An acid-rich protein surface poses an awkward chemical problem: its carboxylates are well solvated, and a binder must repay the cost of displacing that water. The site studied here, on a Knr4/Smi1-like domain-containing protein from Hahella, mixed such groups with a few aromatic and basic side chains. The starting binder was a 72-residue minibinder with two helices facing the site.

Target sequence: MIENFKKQLGENLKVLIKSGLIPGYSGIGAKELCKVEEYALGSLPYVYKEFLITCGKEPSRYFKEVSIDLYPDLLELKDVFDEANSEAKSPVTLESDVFLIGEYSGEQFWYFKMSDGNDPAVYFLSIWDNHTYKEDDHLSNFLLSISGVRT

Starting binder: SREEARARLKAFKKFKRAVMRDLNVGLQDLKDALGGRQDEEARAAVGSKESVVNSVRAALDEVQEVLEDEAL

The two are predicted to dock like this:
């Protein structure tokens, strides 16, 4: 699974270009990766790090269609969560190792846990319903699913 | 410019989040006032407000899509 993640991600992105769905893709460099890991207060899981290096800057709009934020917008997600959560009647308490990777309208969030290894599970959270569930057992599967052609 | 379009998109996303927050607070207030009632009238009131929330979200999503096109 992890072994082929970078290759499969690259193949998915090339299909998107060939299909006219994105104009290209670009990832973050070493300086930007350092900023993300400082923000995360730790080393990123291998799968997420490779995703950001490969396409962590572009195509931002394509991933935002499924509520996943790229660099630099991903650095704002904790503040977005805190702002919305402060008004909820039953505020959600996130574990300290949660890393948010996407949001929709300040109502729904996606995250993984930094302590869950190199290919962590992905969780969905709806603040206003106070509802959480596992979106995918593996971040690699999740990211490959959203980087392919969608209908 | 592209930078100006991206700034407008970012400001709109903040606005959209604030609107949805206010609508959701209002929906929670309605549910609290109903106190767990499940009768037909209570369900209709909640459903009507949920429909408004969903319609507003859809309209804001359409505006955001236009702004995203401008920021490309």
């Amino acid at each position: 699974m992890i072994e082929n993640f970078k290759k499969q991600l690259g193949e998915n992105l090339k299909v998107l270009i060939k299909s006219g769905l994105i104009p290209g893709y670009s990832g973050i460099g070493a300086k930007e990766l350092c900023k993300v890991e400082e923000y995360a207060l730790g080393s990123l899981p291998y799968v997420y790090k490779e995703f950001l290096i490969t396409c962590g800057k572009e195509p931002s709009r394509y991933f935002k269609e499924v509520s996943i934020d790229l660099y630099p917008d991903l650095l704002e997600l904790k503040d977005v969560f805190d702002e919305a959560n402060s008004e909820a009647k039953s505020p959600v308490t996130l574990e300290s190792d949660v890393f948010l990777i996407g949001e929709y309208s300040g109502e729904q969030f996606w995250y993984f846990k930094m302590s869950d290894g190199n290919d962590p599970a992905v969780y969905f959270l709806s603040i206003w319903d106070n509802h959480t569930y596992k979106e995918d057992d593996h971040l690699s599967n999740f990211l490959l699913s959203i980087s392919g052609v969608r209908t | 410019s592209r930078e100006e379009a991206r700034a407008r998109l970012k400001a709109f996303k903040k606005f959209k989040r604030a609107v949805m927050r206010d609508l959701n607070v209002g929906l929670q207030d309605l549910k609290d006032a109903l106190g767990g009632r499940q009768d037909e009238e209570a369900r209709a009131a909640v459903g009507s407000k949920e429909s408004v929330v969903n319609s507003v979200r859809a309209a804001l999503d359409e505006v955001q899509e236009v702004l995203e096109d401008e920021a490309l």

All structures and binding outcomes below were computed, and none was measured. Each step applied two mutations to the incumbent, the best design up to that point.

## Step 1: Positions 20 and 25

Binder Met20, which lay against target Glu107, was changed to Arg, and Val25, which touched target Trp128, to Trp. The modelled interaction became far weaker, and no reliable pose emerged. The larger side chains may have crowded the first helix off the surface.

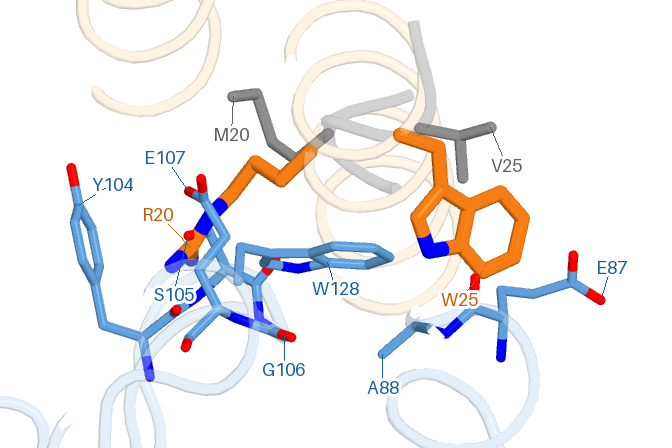
Met20 to Arg and Val25 to Trp near target Glu107 and Trp128, with old side chains in gray, new ones in orange and target residues in blue. Dashes in these pictures mark polar contacts in a single prediction; the text follows the consensus of the predictions, so the two can differ.

## Step 2: Positions 10 and 69

The binder mutations were Lys10 to Asn and Asp69 to Tyr. The old residues formed salt bridges with target Glu76 and Arg61, respectively. The pair was predicted to impair binding severely. The variant could not be placed with confidence, plausibly because two charge pairs vanished together.

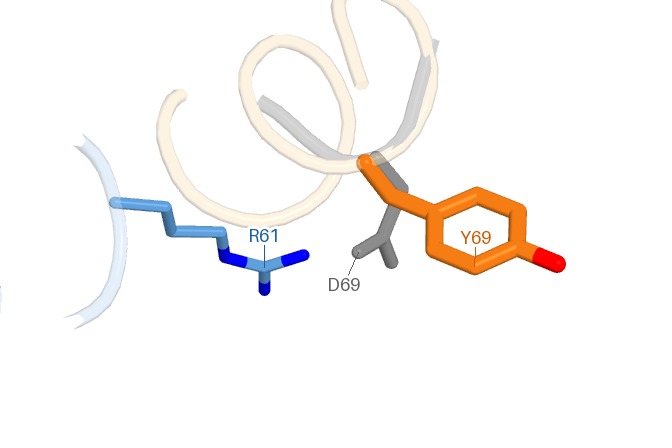
Asp69 to Tyr beside target Arg61, overlaid on the incumbent's pose.

## Step 3: Positions 6 and 24

Arg6 to Asp altered a binder residue without a steady contact, while Asn24 to Gly altered one that hydrogen-bonded to target Glu107 and rested on Trp128. Predicted binding fell sharply, leaving the pose uncertain. Glycine offers no side chain and destabilizes helices, and Asp may have been repelled by the acidic surface.

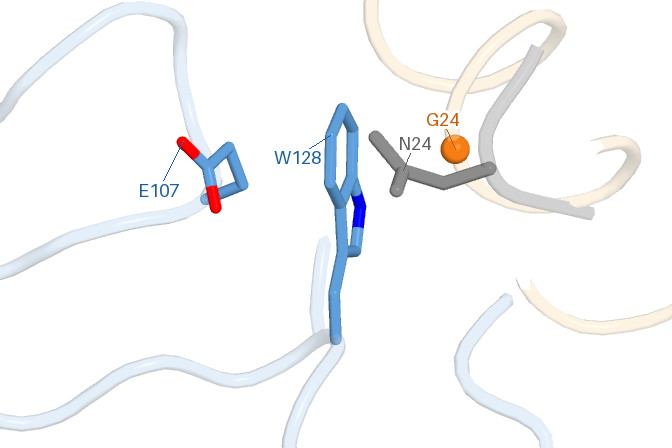
Asn24 to Gly near target Glu107 and Trp128.

## Step 4: Positions 10 and 57

Binder Lys10, the partner of target Glu76, became Tyr. Arg57, which lay on target Tyr104 and formed a salt bridge with Glu107, became Gln. These mutations were predicted to be very harmful, and no dependable complex was found. Removing a positive charge from each helix probably cost attraction to the target's acids.

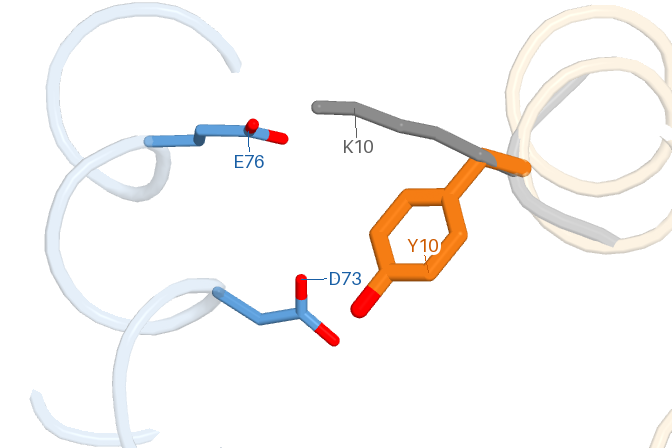
Lys10 to Tyr near target Asp73 and Glu76, overlaid on the incumbent's pose.

## Step 5: Positions 24 and 57

Asn24 to Ile and Arg57 to Val replaced both of the binder's polar partners for target Glu107. The modelled interaction weakened greatly, with no settled orientation. Neither hydrocarbon side chain can hydrogen-bond to a carboxylate, which likely left Glu107 unsatisfied.

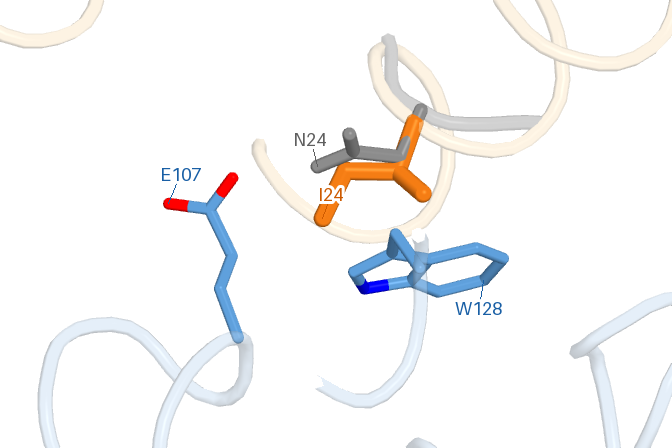
Asn24 to Ile near target Glu107 and Trp128, overlaid on the incumbent's pose.

## Step 6: Positions 57 and 65

Binder Arg57, on target Tyr104 and Glu107, was mutated to Asn, and Glu65, which grazed target Arg61, to Ala. A large loss of binding was predicted. Ala65 packed against Arg61, but Asn57 hardly reached Tyr104 and made no bridge, probably being too short and uncharged. The binder shifted: its Lys13 and Lys14 found target acids, while its Lys10 and Arg17 lost their bridges to Glu76 and Glu103.

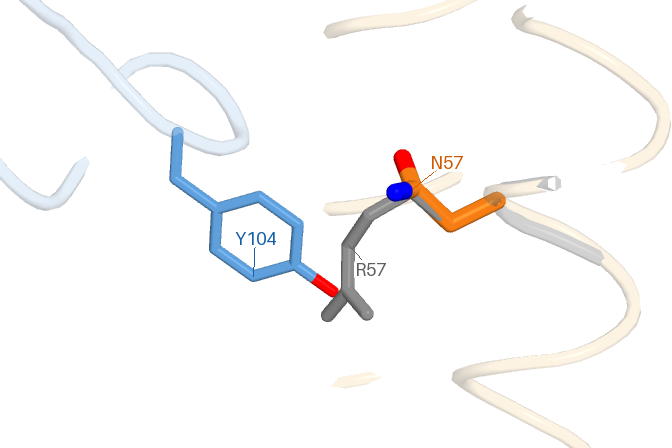
Arg57 to Asn beside target Tyr104, with the old binder overlaid on the new pose.

## Step 7: Positions 25 and 57

Val25 to Leu changed a binder contact with target Trp128, and Arg57 to Trp changed the contact with Tyr104 and Glu107. The combination was predicted to impair binding. Leu25 still met Trp128, and Trp57 lay against target Tyr104 and Lys64, but the Glu107 bridge disappeared and the binder slid as in step 6. Aromatic packing apparently replaced only part of what arginine provided.

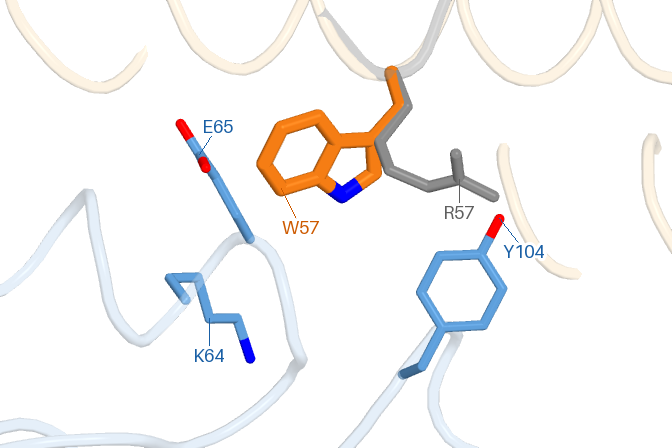
Arg57 to Trp near target Lys64, Glu65 and Tyr104, with the old binder overlaid on the new pose.

## Step 8: Positions 57 and 65

Binder Arg57, the partner of target Tyr104 and Glu107, became Lys, and Glu65, at the fringe of target Arg61, became Tyr. The modelled interaction was much weaker. Tyr65 gained packing and a backbone hydrogen bond with Arg61, and Lys57 kept Tyr104, yet the Glu107 bridge was lost and the same shift recurred. Arginine's reach and flat guanidinium group may have mattered beyond its charge.

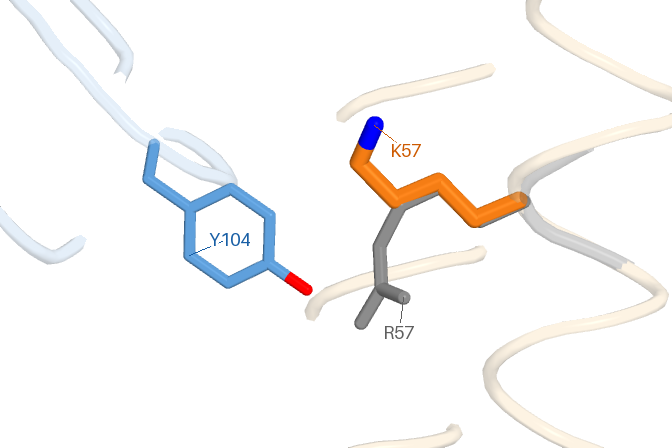
Arg57 to Lys beside target Tyr104, with the old binder overlaid on the new pose.

## Step 9: Positions 38 and 72

Gln38 to Glu affected a binder loop residue with no lasting contact, and Leu72 to Gln affected the terminal residue, which lay on target Arg61. Binding was predicted to suffer heavily, and the placement became unreliable. Added negative charge or lost nonpolar contact may have contributed, but so small a contact hardly explained the effect.

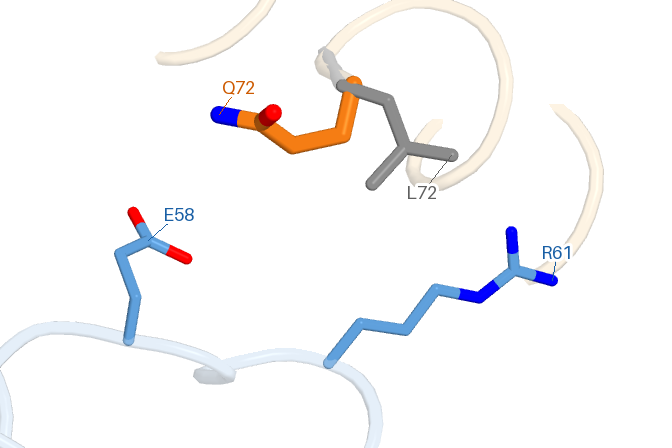
Leu72 to Gln near target Glu58 and Arg61, overlaid on the incumbent's pose.

## Step 10: Positions 13 and 20

Binder Lys13, which brushed target Lys64 and Asp73, was changed to Tyr, and Met20, against target Glu107, to Glu. The prediction was a severe impairment, without a credible binding mode. Glu20 would have put one carboxylate beside another, and the loss of Lys13 may have compounded the repulsion.

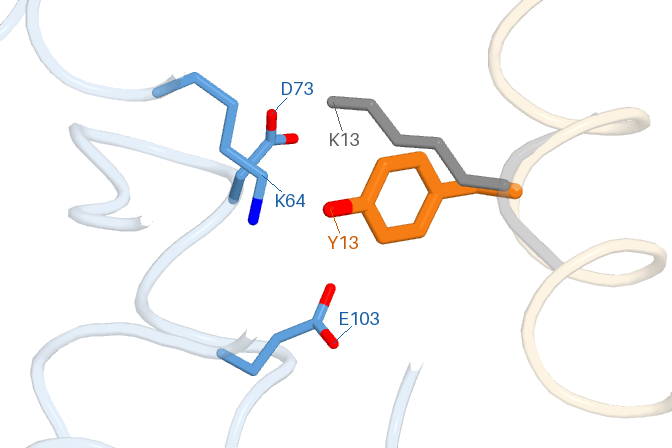
Lys13 to Tyr near target Lys64, Asp73 and Glu103, overlaid on the incumbent's pose.

## Step 11: Positions 22 and 32

Asp22 to Thr changed a binder residue with no regular target contact, and Asp32 to Glu lengthened the partner of target Lys89. The modelled interaction became stronger, and this variant became the incumbent. Glu32 kept the salt bridge, Thr22 stayed clear of the target, and binder Arg21 gained packing against target Glu83. One fewer negative charge, or glutamate's greater helix preference, could have been responsible.

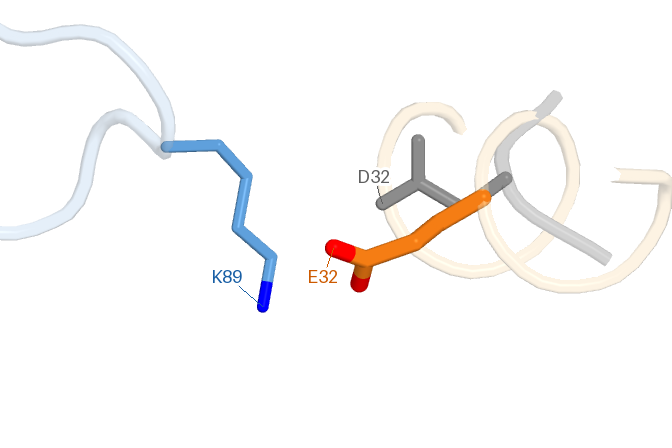
Asp32 to Glu beside target Lys89.

## Step 12: Positions 20 and 69

Binder Met20, on target Glu107, became Phe, and binder Asp69, paired with target Arg61, became Glu. Together they were predicted to be harmful. Phe20 touched both Glu107 and Ser105, and Glu69 retained its bridge, so the contacts gave no clear cause. A rigid ring may have fitted less well than flexible methionine.

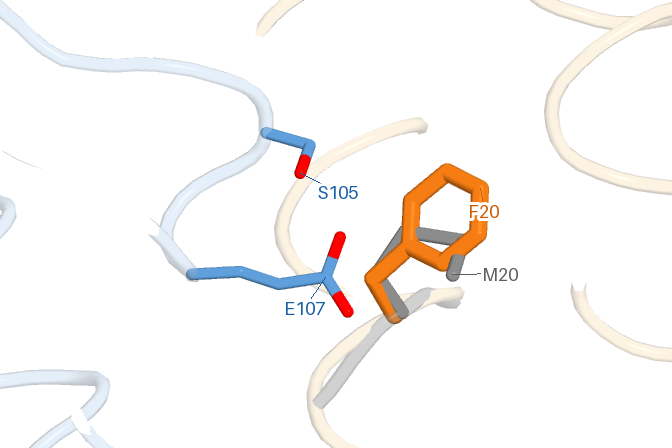
Met20 to Phe near target Ser105 and Glu107.

## Step 13: Positions 24 and 57

Asn24 to Leu and Arg57 to Leu replaced the binder residues that held target Glu107 and touched Trp128 and Tyr104, respectively. Predicted binding dropped steeply, and no trustworthy pose remained. Leucine suits helices better than the residues of step 5, so the missing polar contacts seemed the likelier shared cause.

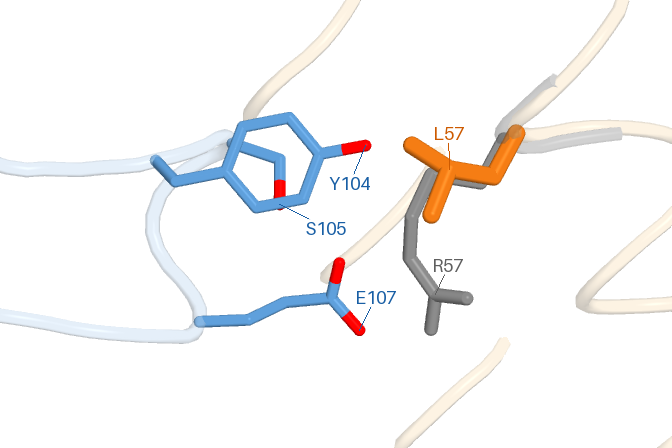
Arg57 to Leu near target Tyr104, Ser105 and Glu107, overlaid on the incumbent's pose.

## Step 14: Positions 24 and 72

Binder Asn24, hydrogen-bonded to target Glu107 beside Trp128, was changed to Gln, and Leu72, on target Arg61, to Phe. The pair was predicted to be harmless but offered no clear gain, so the incumbent stayed. Gln24 preserved the hydrogen bond and the Trp128 contact, and Phe72 still lay on Arg61. Keeping an amide at position 24 probably explained the tolerance.

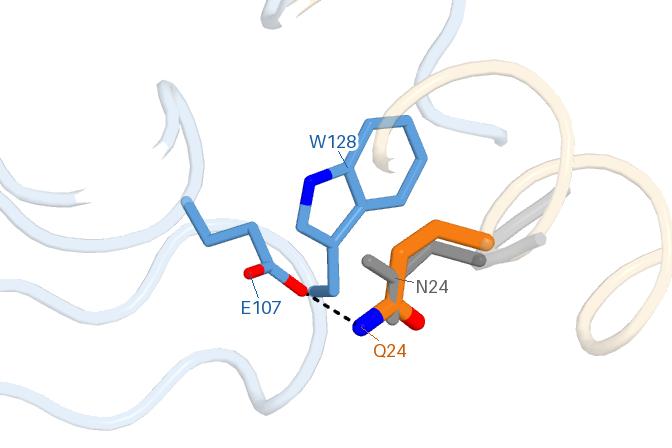
Asn24 to Gln near target Glu107 and Trp128.

## Step 15: Positions 21 and 66

The binder mutations were Arg21 to Leu and Val66 to Pro. Arg21 had bridged target Glu83 and Glu87 and touched Trp128, whereas Val66 had no steady contact. The pair was predicted to improve binding and was carried forward. Leu21 packed against target Ala84, Glu87 and Trp128, while Pro66 made no lasting contact. Binder Arg6 gained packing on target Glu58, and Val25 left Trp128. Covering a nonpolar patch may have outweighed two salt bridges, although proline could also have helped by reshaping the second helix's end.

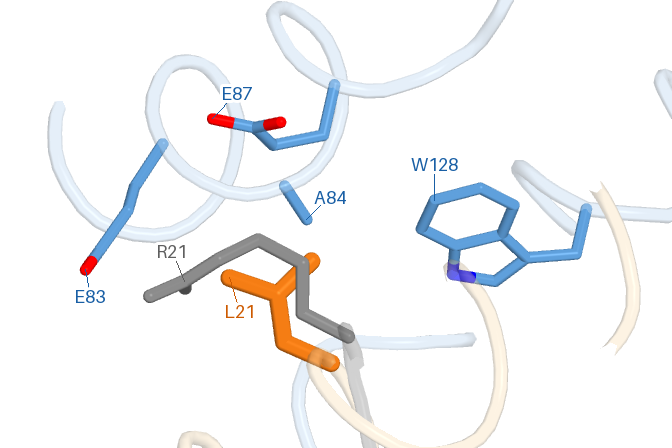
Arg21 to Leu among target Glu83, Ala84, Glu87 and Trp128.

## Step 16: Positions 24 and 25

Binder Asn24, on target Glu107 and Trp128, became Leu, and Val25, now against target Glu87, became Tyr. The modelled interaction grew far weaker. Leu24 touched both partners without the hydrogen bond, while Tyr25 packed on target Trp128 and Lys89 and hydrogen-bonded to the latter's backbone. The binder moved, losing its bridges from Arg6 to target Glu58 and from Lys10 to target Asp73. The missing amide, the added bulk or both probably displaced it.

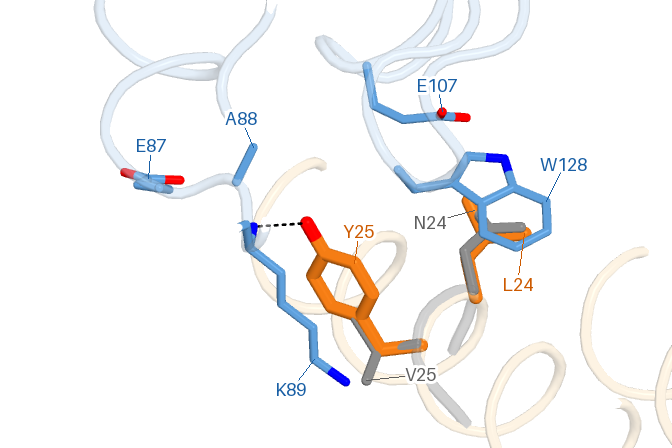
Asn24 to Leu and Val25 to Tyr near target Glu87, Lys89, Glu107 and Trp128, with the old binder overlaid on the new pose.

## Step 17: Positions 32 and 72

Glu32 to Asp restored the binder's original partner for target Lys89, and Leu72 to Met altered a residue that now only skimmed target loops around Ile22 and Pro59. This was predicted to impair binding. Asp32 kept the bridge and Met72 lay on target Arg61, but binder Arg6 lost packing on Glu58 and Lys10 lost its bridge to Asp73. The result was consistent with a preference for Glu32, without isolating it.

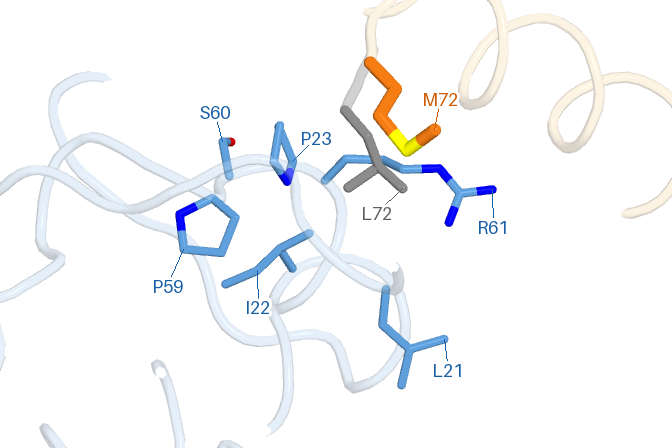
Leu72 to Met near target Ile22, Pro59 and Arg61.

## Step 18: Positions 24 and 72

Binder Asn24, the hydrogen-bond donor to target Glu107, was mutated to Asp, and the loosely held Leu72 to Met. Predicted binding deteriorated greatly, and the pose was unresolved. Met72 had accompanied a smaller loss in step 17, which pointed toward Asp24: it replaced a donor with a negative charge facing Glu107.

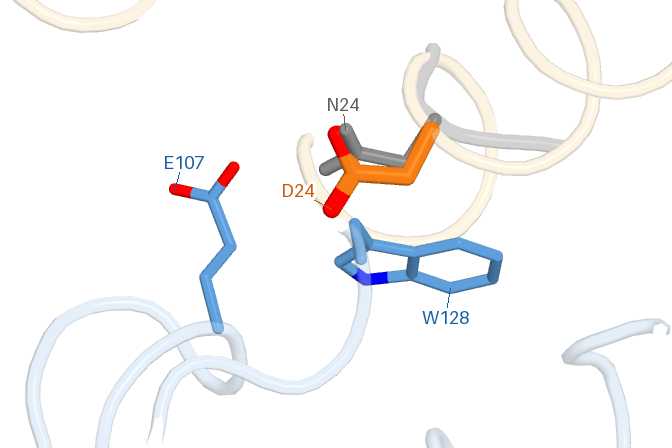
Asn24 to Asp near target Glu107 and Trp128, overlaid on the incumbent's pose.

## Step 19: Positions 10 and 24

Lys10 to Met replaced the binder's partner for target Asp73 and Glu76, and Asn24 to Gln lengthened its contact with Glu107 and Trp128. The mutations were predicted to be very harmful, and no convincing complex formed. Gln24 had been tolerated in step 14, albeit in an earlier incumbent, so losing the lysine's charge was the likelier cause.

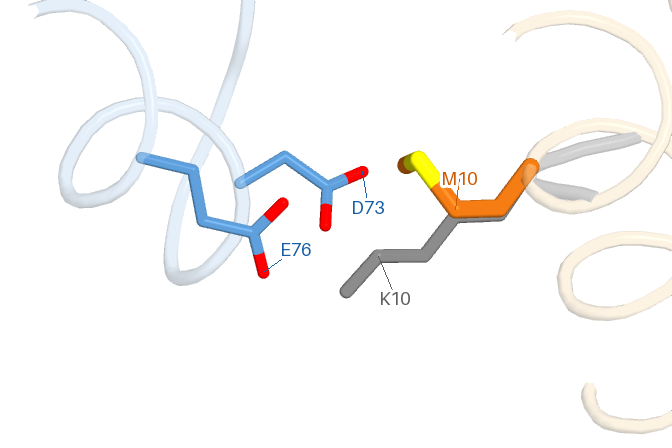
Lys10 to Met near target Asp73 and Glu76, overlaid on the incumbent's pose.

## The resulting design

The best design came from step 15 and carried Asp22 to Thr, Asp32 to Glu, Arg21 to Leu and Val66 to Pro. It was predicted to bind far better than the starting binder, with a confidently modelled interface.

Final binder: SREEARARLKAFKKFKRAVMLTLNVGLQDLKEALGGRQDEEARAAVGSKESVVNSVRAALDEVQEPLEDEAL

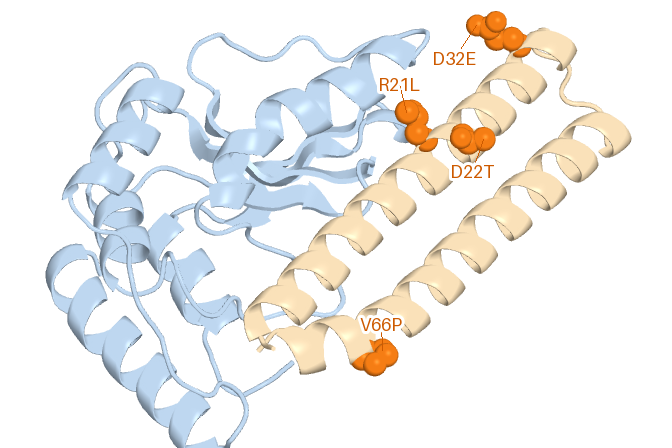
The final complex, with the target in pale blue, the binder in pale orange and the side chains that differ from the start as orange spheres.

The predictions favored positive charges along the binder's first helix: Arg6 facing target Glu58, Lys10 facing Asp73 and Glu76, Lys13 facing Asp69, and Arg17 facing Glu103. At the center, they favored a neutral amide at binder position 24 and arginine at 57, both engaging target Glu107, with flexible Met20 alongside. Binder Arg57 and Asp61 also held target Tyr104. Around target Ala84 and Trp128, the preferred arrangement was nonpolar Leu21, small Val25, Gln28 hydrogen-bonding to the target backbone and Glu32 pairing with target Lys89.

Because mutations came in pairs, the role of each remained an inference. The predictions argued against acids near target Glu107, uncharged residues at binder position 10, any tested substitute for Arg57 or Met20, and large aromatics at 25. Extra packing did not rescue variants that gave up a polar contact with Glu107.